Substitutions in a minibinder against a Gaiavirus homoendonuclease

The target is a Gaiavirus homoendonuclease, possibly just one domain of it: MSGLSERGQSGPLAKDEPRGSQKETRDTKLWAKYKLTPEAYEKLLDKQGGGCAICGSKSSQSKGRDYLFVDHDHSCCPGAKSCGKCIRALLCHPCNMLIGHAWEDIKILQSAIDYLSEYAKQ

The starting binder has 87 residues: QSFEEFLYDDEFRSLMSDAFDMAYHIYKRHGEFDAKRFLNLVDRIAQYAGDVDDDSKKRILKFGADFYKKKGDKELYEKVKKLLEEL

A model of the two together, with the target as the first chain:
């Protein structure tokens, strides 16, 4: 019997990788909720420059959470889980709530941009 | 840690209250209740607590219904109740 192999298993994900229980919980939740493997998570993170897709923060800004929040297209999967095909990006807590508070409504977000732009002209 | 413990955490309760208060103002300004966008907000609140399932969504909606009831907004209260019944 040859040694064990870890097909589809993640290697080290971060420099100060949490103890096995934290990593196991993260990997289990990523798969259960989003059909997202650790490898796919890291590829998405790399594509985003290593941080939140909106603000660039490398921290979730949520105590006790060492990975970013997974955002998915709720038009595709209206519930809390994703089919795995509608993952959009990884976000920190403030940015995740920013788009939630705006109801993901581009008109509301544009109104905020217009407001700030008016005062920036001064 | 369980989602039940989050429901009694002051910071999480403040987050929910702020979210539902902002949703009230958006609804009053636009005059149209968008159920899918409202539920998206609820899902993001549940995601912050680390427990993003249908039971967590229902409990957050129940908090929202109580919030609107205490605020005296019968119309939003009934809209949130209807969402609960459809889940």
């Amino acid at each position: 019997m040859s040694g064990l192999s870890e097909r589809g298993q993640s290697g080290p994900l971060a420099k100060d990788e949490p103890r096995g229980s934290q990593k196991e919980t993260r990997d289990t939740k990523l798969w259960a909720k989003y059909k997202l493997t650790p490898e796919a998570y890291e590829k998405l993170l790399d594509k985003q420059g290593g941080g939140c897709a909106i603000c660039g923060s490398k921290s979730s800004q949520s105590k006790g959470r060492d990975y970013l929040f997974v955002d998915h297209d709720h038009s595709c999967c209206p519930g809390a889980k994703s089919c795995g095909k509608c993952i959009r990006a990884l976000l920190c807590h403030p940015c995740n709530m920013l788009i939630g508070h705006a109801w993901e409504d581009i008109k509301i977000l544009q109104s905020a941009i217009d407001y700030l732009s008016e005062y920036a002209k001064q | 840690q369980s989602f039940e413990e989050f429901l009694y955490d002051d910071e999480f309760r403040s987050l929910m209250s702020d979210a539902f208060d902002m949703a009230y103002h958006i609804y009053k300004r636009h005059g149209e209740f968008d159920a899918k966008r409202f539920l998206n907000l609820v899902d993001r609140i549940a995601q912050y607590a680390g427990d993003v399932d249908d039971d967590s969504k229902k409990r957050i909606l129940k908090f929202g219904a109580d919030f609107y009831k205490k605020k005296g907004d019968k119309e939003l209260y009934e809209k949130v109740k209807k969402l609960l019944e459809e889940l």

All structures and binding outcomes here are computed predictions, not measurements.

Step 1. With Leu15→Met, Asp18→Ser, Lys57→Tyr and Glu85→Lys, the target is predicted to be bound about as well as by the starting design, our first reference. That design has no well-defined binding position. In the variant, Met15 in binder helix 2 only grazes target His93, and the other three new residues make no lasting contact. We keep the reference.

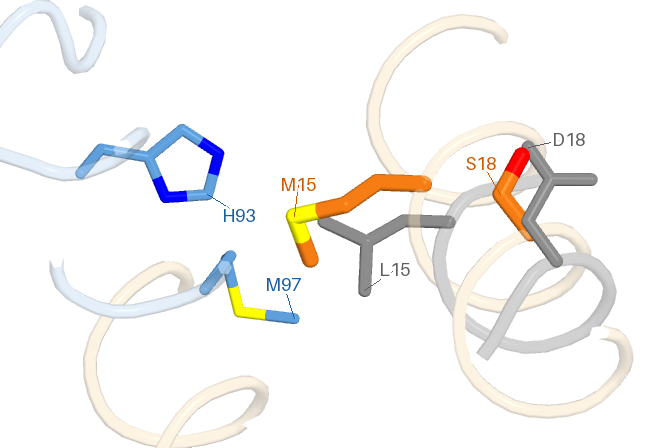
Leu15→Met and Asp18→Ser with target His93 and Met97, showing old side chains in gray, new ones in orange and target residues in blue. Throughout, dashed lines are the polar contacts of just the one model drawn; some don't hold up in repeat predictions, and the text doesn't count them.

Step 2. After Arg44→Tyr in helix 3 and Val52→Tyr in the following loop, predicted binding deteriorates. Both substitutions bring in an aromatic ring, and the first removes a positive charge. Neither variant nor reference docks convincingly, so contacts cannot explain the drop, and the pair is discarded.

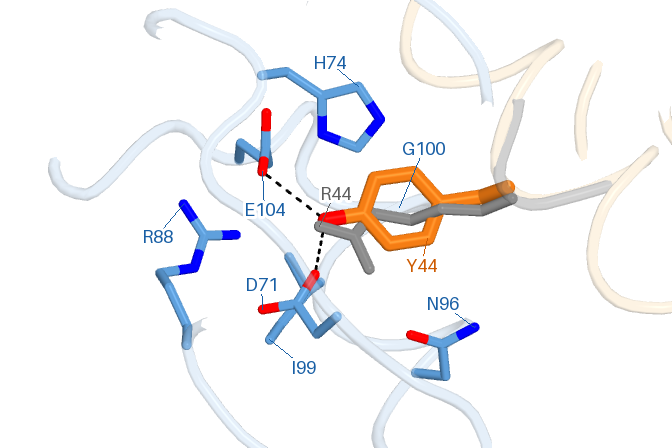
Arg44→Tyr with target residues including Asp71, Asn96 and Glu104.

Step 3. Together, Ala19→Gly, Ile45→Val, Gln47→Asn and Val52→Leu appear to compromise modelled binding. Three helical side chains get shorter and a loop side chain gets longer. The binder still has no settled position and we cannot single out a cause, so none is kept.

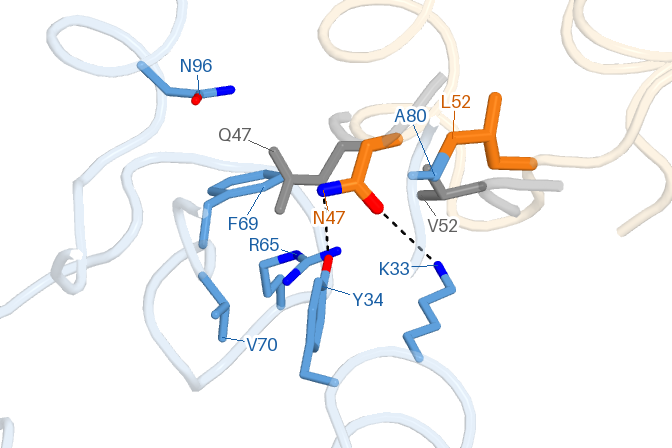
Gln47→Asn and Val52→Leu with target residues including Lys33, Tyr34 and Phe69.

Step 4. For Ala23→Gly in helix 2 with Arg37→Glu in helix 3, the computed interaction is likely worse than the reference's. One removes a methyl group and the other reverses a charge, but there is no reliable complex in which to judge either. The reference stands.

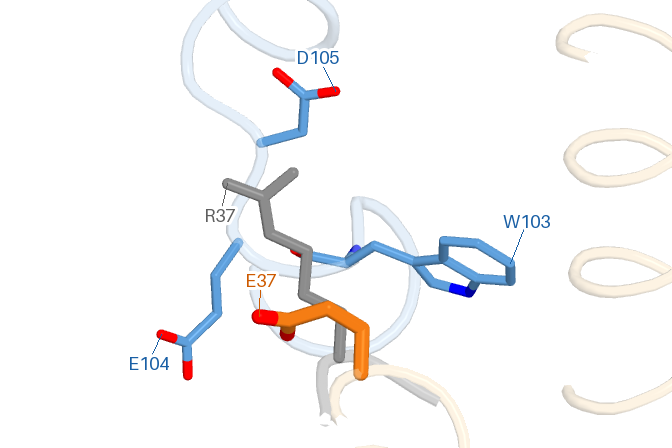
Arg37→Glu with target Trp103, Glu104 and Asp105.

Step 5. Next is Leu15→Tyr, and the prediction is reduced binding. This puts a larger, partly polar ring on helix 2. The loss belongs to this one substitution, though with the binder still unplaced its structural cause is unclear. Leucine stays.

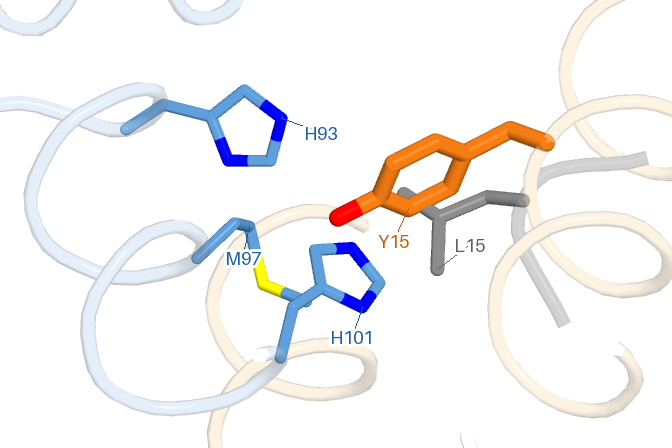
Leu15→Tyr with target His93, Met97 and His101.

Step 6. Following Leu15→Ala and Asn40→His, the target is expected to be bound less well than by the reference. Position 15 loses most of its hydrophobic side chain, while position 40 in helix 3 gains a ring. Again there are no dependable contacts to interpret, and we keep the starting sequence.

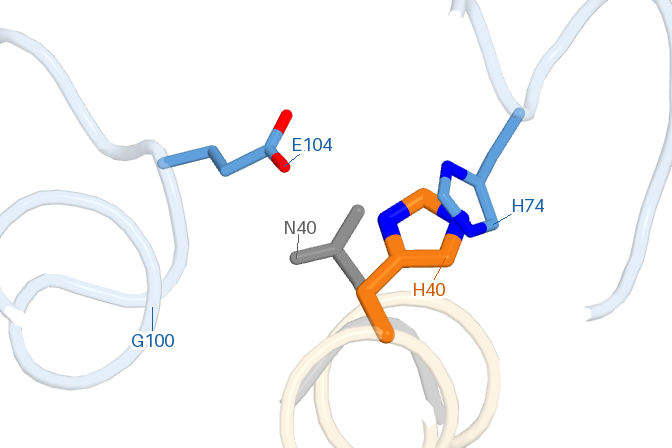
Asn40→His with target His74, Gly100 and Glu104.

Step 7. With Tyr27→Met and Asn40→Ser, predicted binding improves. The binder now takes up a defined position. Met27 in helix 2 lies against target Trp103, while Ser40 in helix 3 rests on target His74 and hydrogen bonds to Glu104, all three being loop residues. A flexible methionine can mould itself to an indole ring, and serine offers a hydroxyl in very little space. Either or both could be responsible, and the pair becomes the reference.

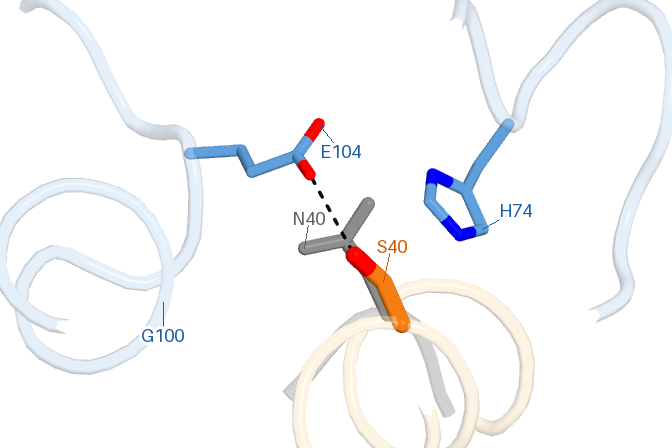
Asn40→Ser with target His74, Gly100 and Glu104.

Step 8. Ala19→Gly and Ala23→Gly, both in helix 2, appear to boost modelled binding. Ala19 only brushed target His101, whereas Gly19 makes a backbone hydrogen bond to target Trp103. Position 23 gives up most of its packing against that tryptophan. Elsewhere, binder Leu15 gains packing on target Met97 and a backbone hydrogen bond to His101, and binder Phe33 reaches Trp103, although binder Arg37 loses its bond to the Trp103 backbone.

Glycine usually costs helix stability, but here removing methyl groups may let the helix sit closer to the target. Each glycine appeared in a losing combination earlier, with other partners and before the binder had a defined position. Both are now carried forward.

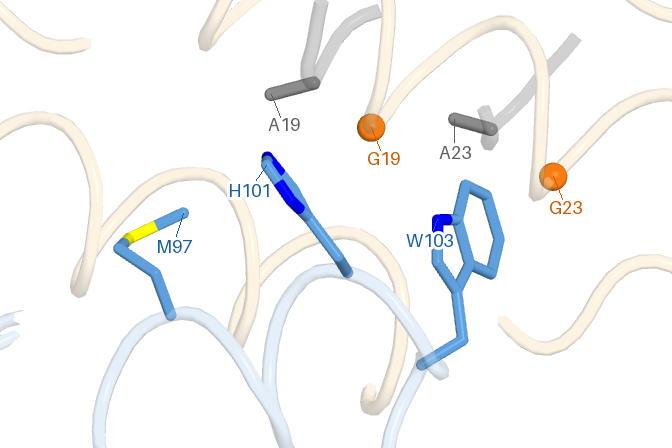
Ala19→Gly and Ala23→Gly with target Met97, His101 and Trp103.

Step 9. With Leu15→Met, Lys36→Leu, Phe38→Met and Lys71→Leu, the computed interaction is likely better than the reference's. Met15 keeps the leucine's contacts and adds target His93, on the same helix as Met97. In binder helix 3, Leu36 packs against target Ser75 and Pro78, which the lysine hardly touched, and Met38 takes over the phenylalanine's contact with Trp103. Binder position 71 has no persistent contact before or after.

Binder Ile45 also gains target Met97, while binder Phe33 and Leu41 lose their packing on target Trp103 and Gly100, respectively. Better nonpolar fit at 15 and 36 is a plausible explanation, but the effects cannot be separated. All four enter the reference.

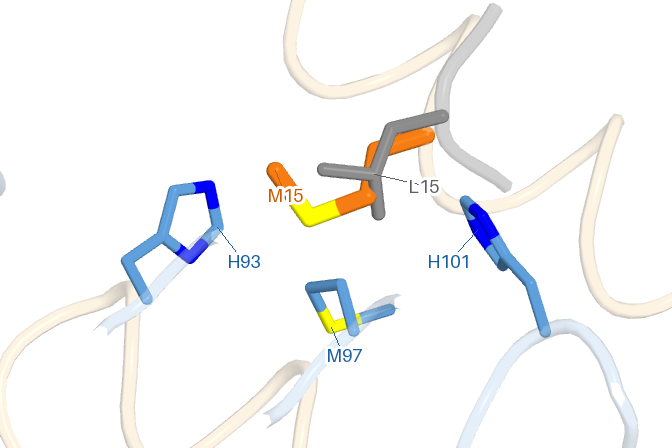
Leu15→Met with target His93, Met97 and His101.

Step 10. For Ile26→Ser with Asp43→Asn, the prediction is sharply reduced binding. In the reference, Ile26 in helix 2 packs against target Trp103, and Asp43 in helix 3 both touches and hydrogen bonds to target His74. The variant no longer docks reliably. Serine gives up hydrophobic surface, and asparagine keeps the aspartate's shape without its charge, so two separate holds may weaken at once. Neither is kept.

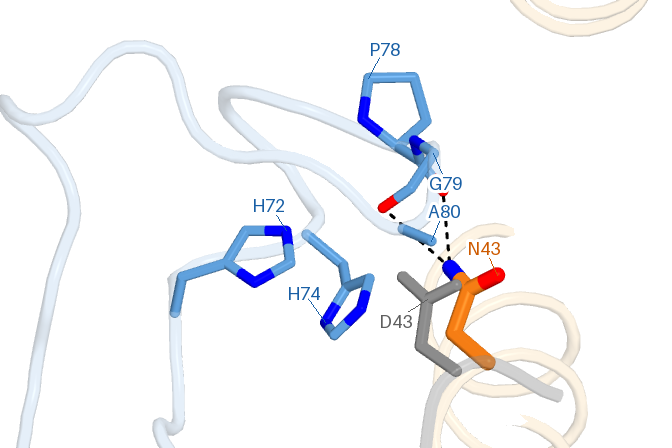
Asp43→Asn with target residues including His74, Gly79 and Ala80.

Step 11. Following Leu41→Tyr and Asp43→Phe in helix 3, the target is predicted to be bound less well than by the reference. Locally, the rings find more to touch. Tyr41 adds target Gly100 and His101 to the leucine's contact with Trp103, and Phe43 packs against target Tyr34, His72 and His74, though the hydrogen bond to His74 is gone.

Binder Phe20, Ile26 and Lys57 gain contacts too, but Met15 loses target His93, Met97 and its bond to His101. The bulky rings may shift the binder, trading well-placed contacts for less useful ones. The reference is unchanged.

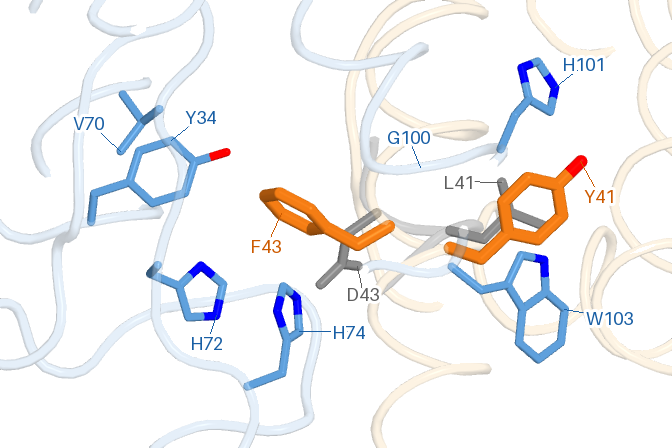
Asp43→Phe and Leu41→Tyr with target residues including Tyr34, His74, His101 and Trp103.

Step 12. After Lys57→Leu in helix 4, predicted binding improves greatly. The lysine packed only on target Ala80, while the leucine covers both Gly79 and Ala80. This stretch of loop offers backbone and a methyl group, which probably suit a compact hydrophobic side chain better than a long charged one.

Further away, binder Leu41 gains target Gly100 and His101, and binder Asp51 forms a salt bridge with target Lys29, suggesting that the whole binder seats better. Tyrosine at 57 made no lasting contact in step 1, albeit in a different background. Leu57 earns the credit alone and joins the reference.

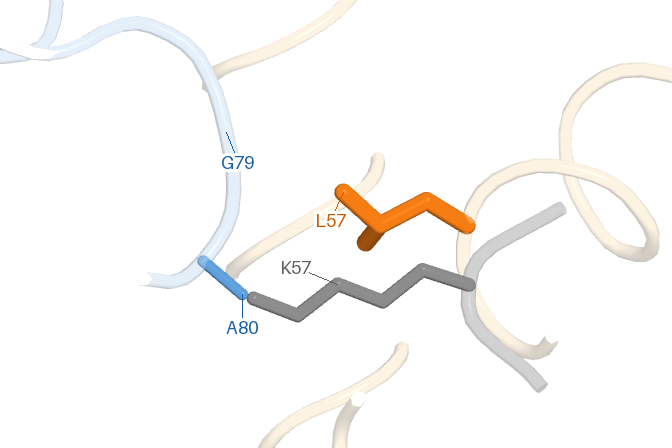
Lys57→Leu with target Gly79 and Ala80.

Step 13. Arg44→Trp and Ile45→Ala, neighbours in helix 3, appear to compromise modelled binding severely. Arg44 forms salt bridges with target Asp71 and Glu104, hydrogen bonds to Asn96 and packs against Asn96 and Ile99, despite the like charge of target Arg88 nearby. Ile45 rests on target Met97. With both replaced, the binder has no clear position. Tryptophan cannot pair with the acids and alanine probably falls short of the methionine, so either could contribute. Both are rejected.

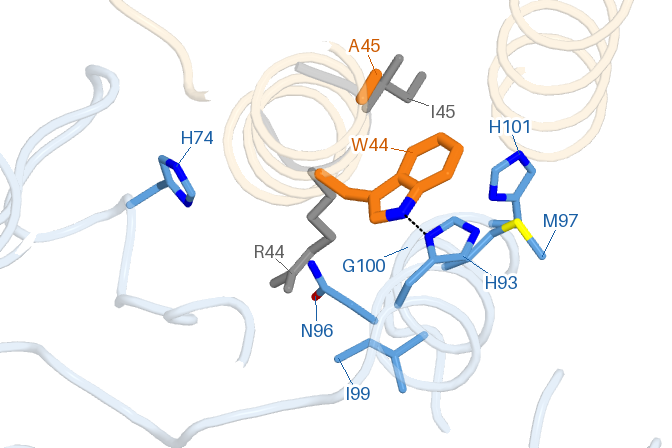
Arg44→Trp and Ile45→Ala with target residues including Asn96, Met97 and Ile99.

Step 14. With binder substitutions Asp34→Tyr, Gln47→Trp, Tyr48→Ser and Val52→Asp, the computed interaction is likely far worse than the reference's. The two loop residues, 34 and 52, only skimmed target Trp103 and Lys33, respectively. In helix 3, however, Gln47 hydrogen bonded to target Tyr34, Asn96 and the Val70 backbone while packing on Phe69, and Tyr48 lay against target His93.

The variant has no dependable docking position. Losing the glutamine's amide and the tyrosine's ring seems the likeliest cause, though neither is tested alone. We keep the reference.

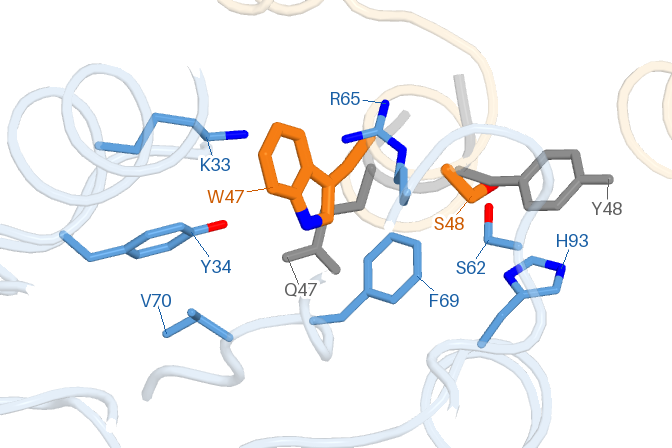
Gln47→Trp and Tyr48→Ser with target residues including Tyr34, Phe69, Val70 and His93.

Step 15. Next come Met15→Lys and Arg37→Tyr, and the prediction is much weaker binding. Met15 was packed on target His93 and Met97, with a backbone bond to His101. Arg37 lay along target Trp103 and Glu104 and, in this reference, again bonded to the Trp103 backbone. No well-defined complex remains. Lysine brings charge to a largely nonpolar contact, and tyrosine lacks arginine's flexible reach and positive charge beside an acid. Either may hurt, and both are dropped.

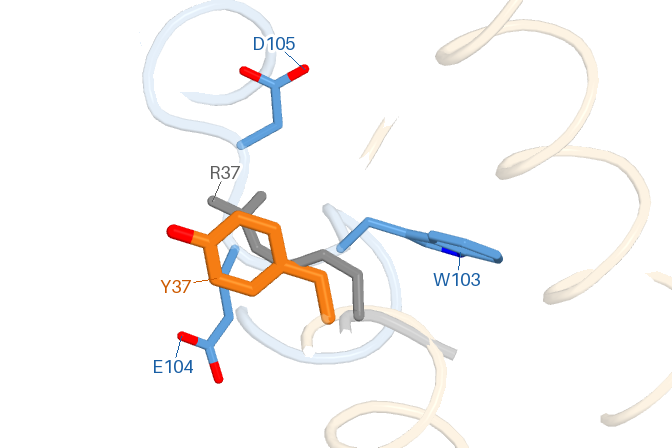
Arg37→Tyr with target Trp103, Glu104 and Asp105.

Step 16. Following Gly19→Ser, the target is expected to be bound far less well than by the reference. Serine hydrogen bonds to target His101, but the glycine's backbone bond to Trp103 disappears, as does Met15's hold on target His93, Met97 and His101. A new bond from binder Asp54 to the target Ala80 backbone does not compensate. Even this small side chain seems to wedge helix 2 away from the target, so Gly19 stays.

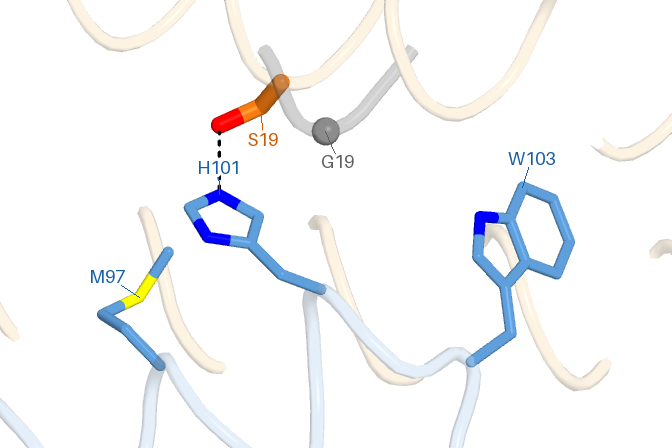
Gly19→Ser with target Met97, His101 and Trp103.

Step 17. After Gly19→Ala, Met27→Tyr, Ser40→Asn and Lys62→Arg, predicted binding deteriorates badly. The first three restore starting residues. Ala19 keeps the backbone bond to target Trp103, but Tyr27 loses the methionine's packing on that ring. Asn40 touches target His74 and Glu104, hydrogen bonding to the histidine where serine bonded to the glutamate. Binder position 62, in helix 4, makes no stable contact either way.

Binder Gln47 and Asp54 gain hydrogen bonds, while Leu36 leaves target Pro78 and Met15 loses target His93 and His101. The disturbance at Met15 echoes step 16 and fits crowding at 19, although the other substitutions may share the blame. None is kept.

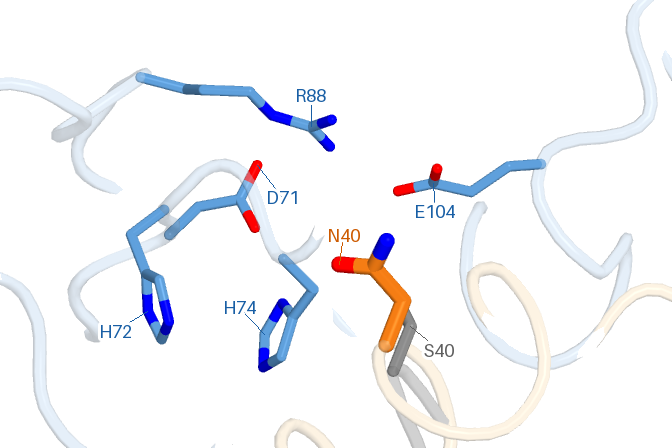
Ser40→Asn with target residues including Asp71, His74 and Glu104.

The best design is the reference from step 12, which also carries the substitutions from steps 7, 8 and 9. It is predicted to bind far better than the start, through a well-defined interface.

Its sequence is: QSFEEFLYDDEFRSMMSDGFDMGYHIMKRHGEFDALRMLSLVDRIAQYAGDVDDDSLKRILKFGADFYKKLGDKELYEKVKKLLEEL

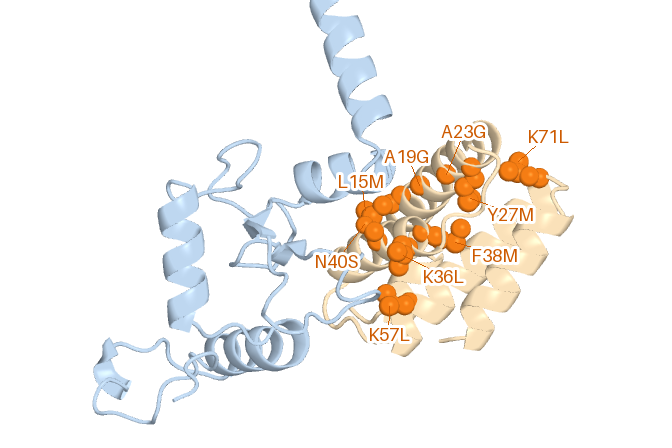
The final complex, with the target in pale blue, the binder in pale orange and side chains that differ from the start as orange spheres.

The predictions favor a binder that surrounds target Trp103 with nonpolar side chains, here Ile26, Met27, Met38 and Leu41, with Arg37 alongside. They favor glycine at binder position 19, apparently leaving room for Met15 to reach target His93, Met97 and His101. Binder Ile45 and Tyr48 pack against that same target helix. On the target loop from Ser75 to Ala80, they favor leucine over lysine, clearly at binder position 57 and more tentatively at 36.

The favored polar contacts come mainly from binder helix 3: a small hydroxyl at 40 for target Glu104, aspartate at 43 for His74, arginine at 44 for Asp71 and Glu104, and glutamine at 47 for Tyr34, Asn96 and the Val70 backbone. Binder Asp51 adds a salt bridge to target Lys29.

The predictions argue most directly against serine at binder position 19. From combined substitutions, they also argue against large rings at 37, 41, 43, 44 and 47, charge at 15, and trimming the side chains at 26, 45 and 48. New contacts elsewhere do not make up for dislodging Met15 in any of these models.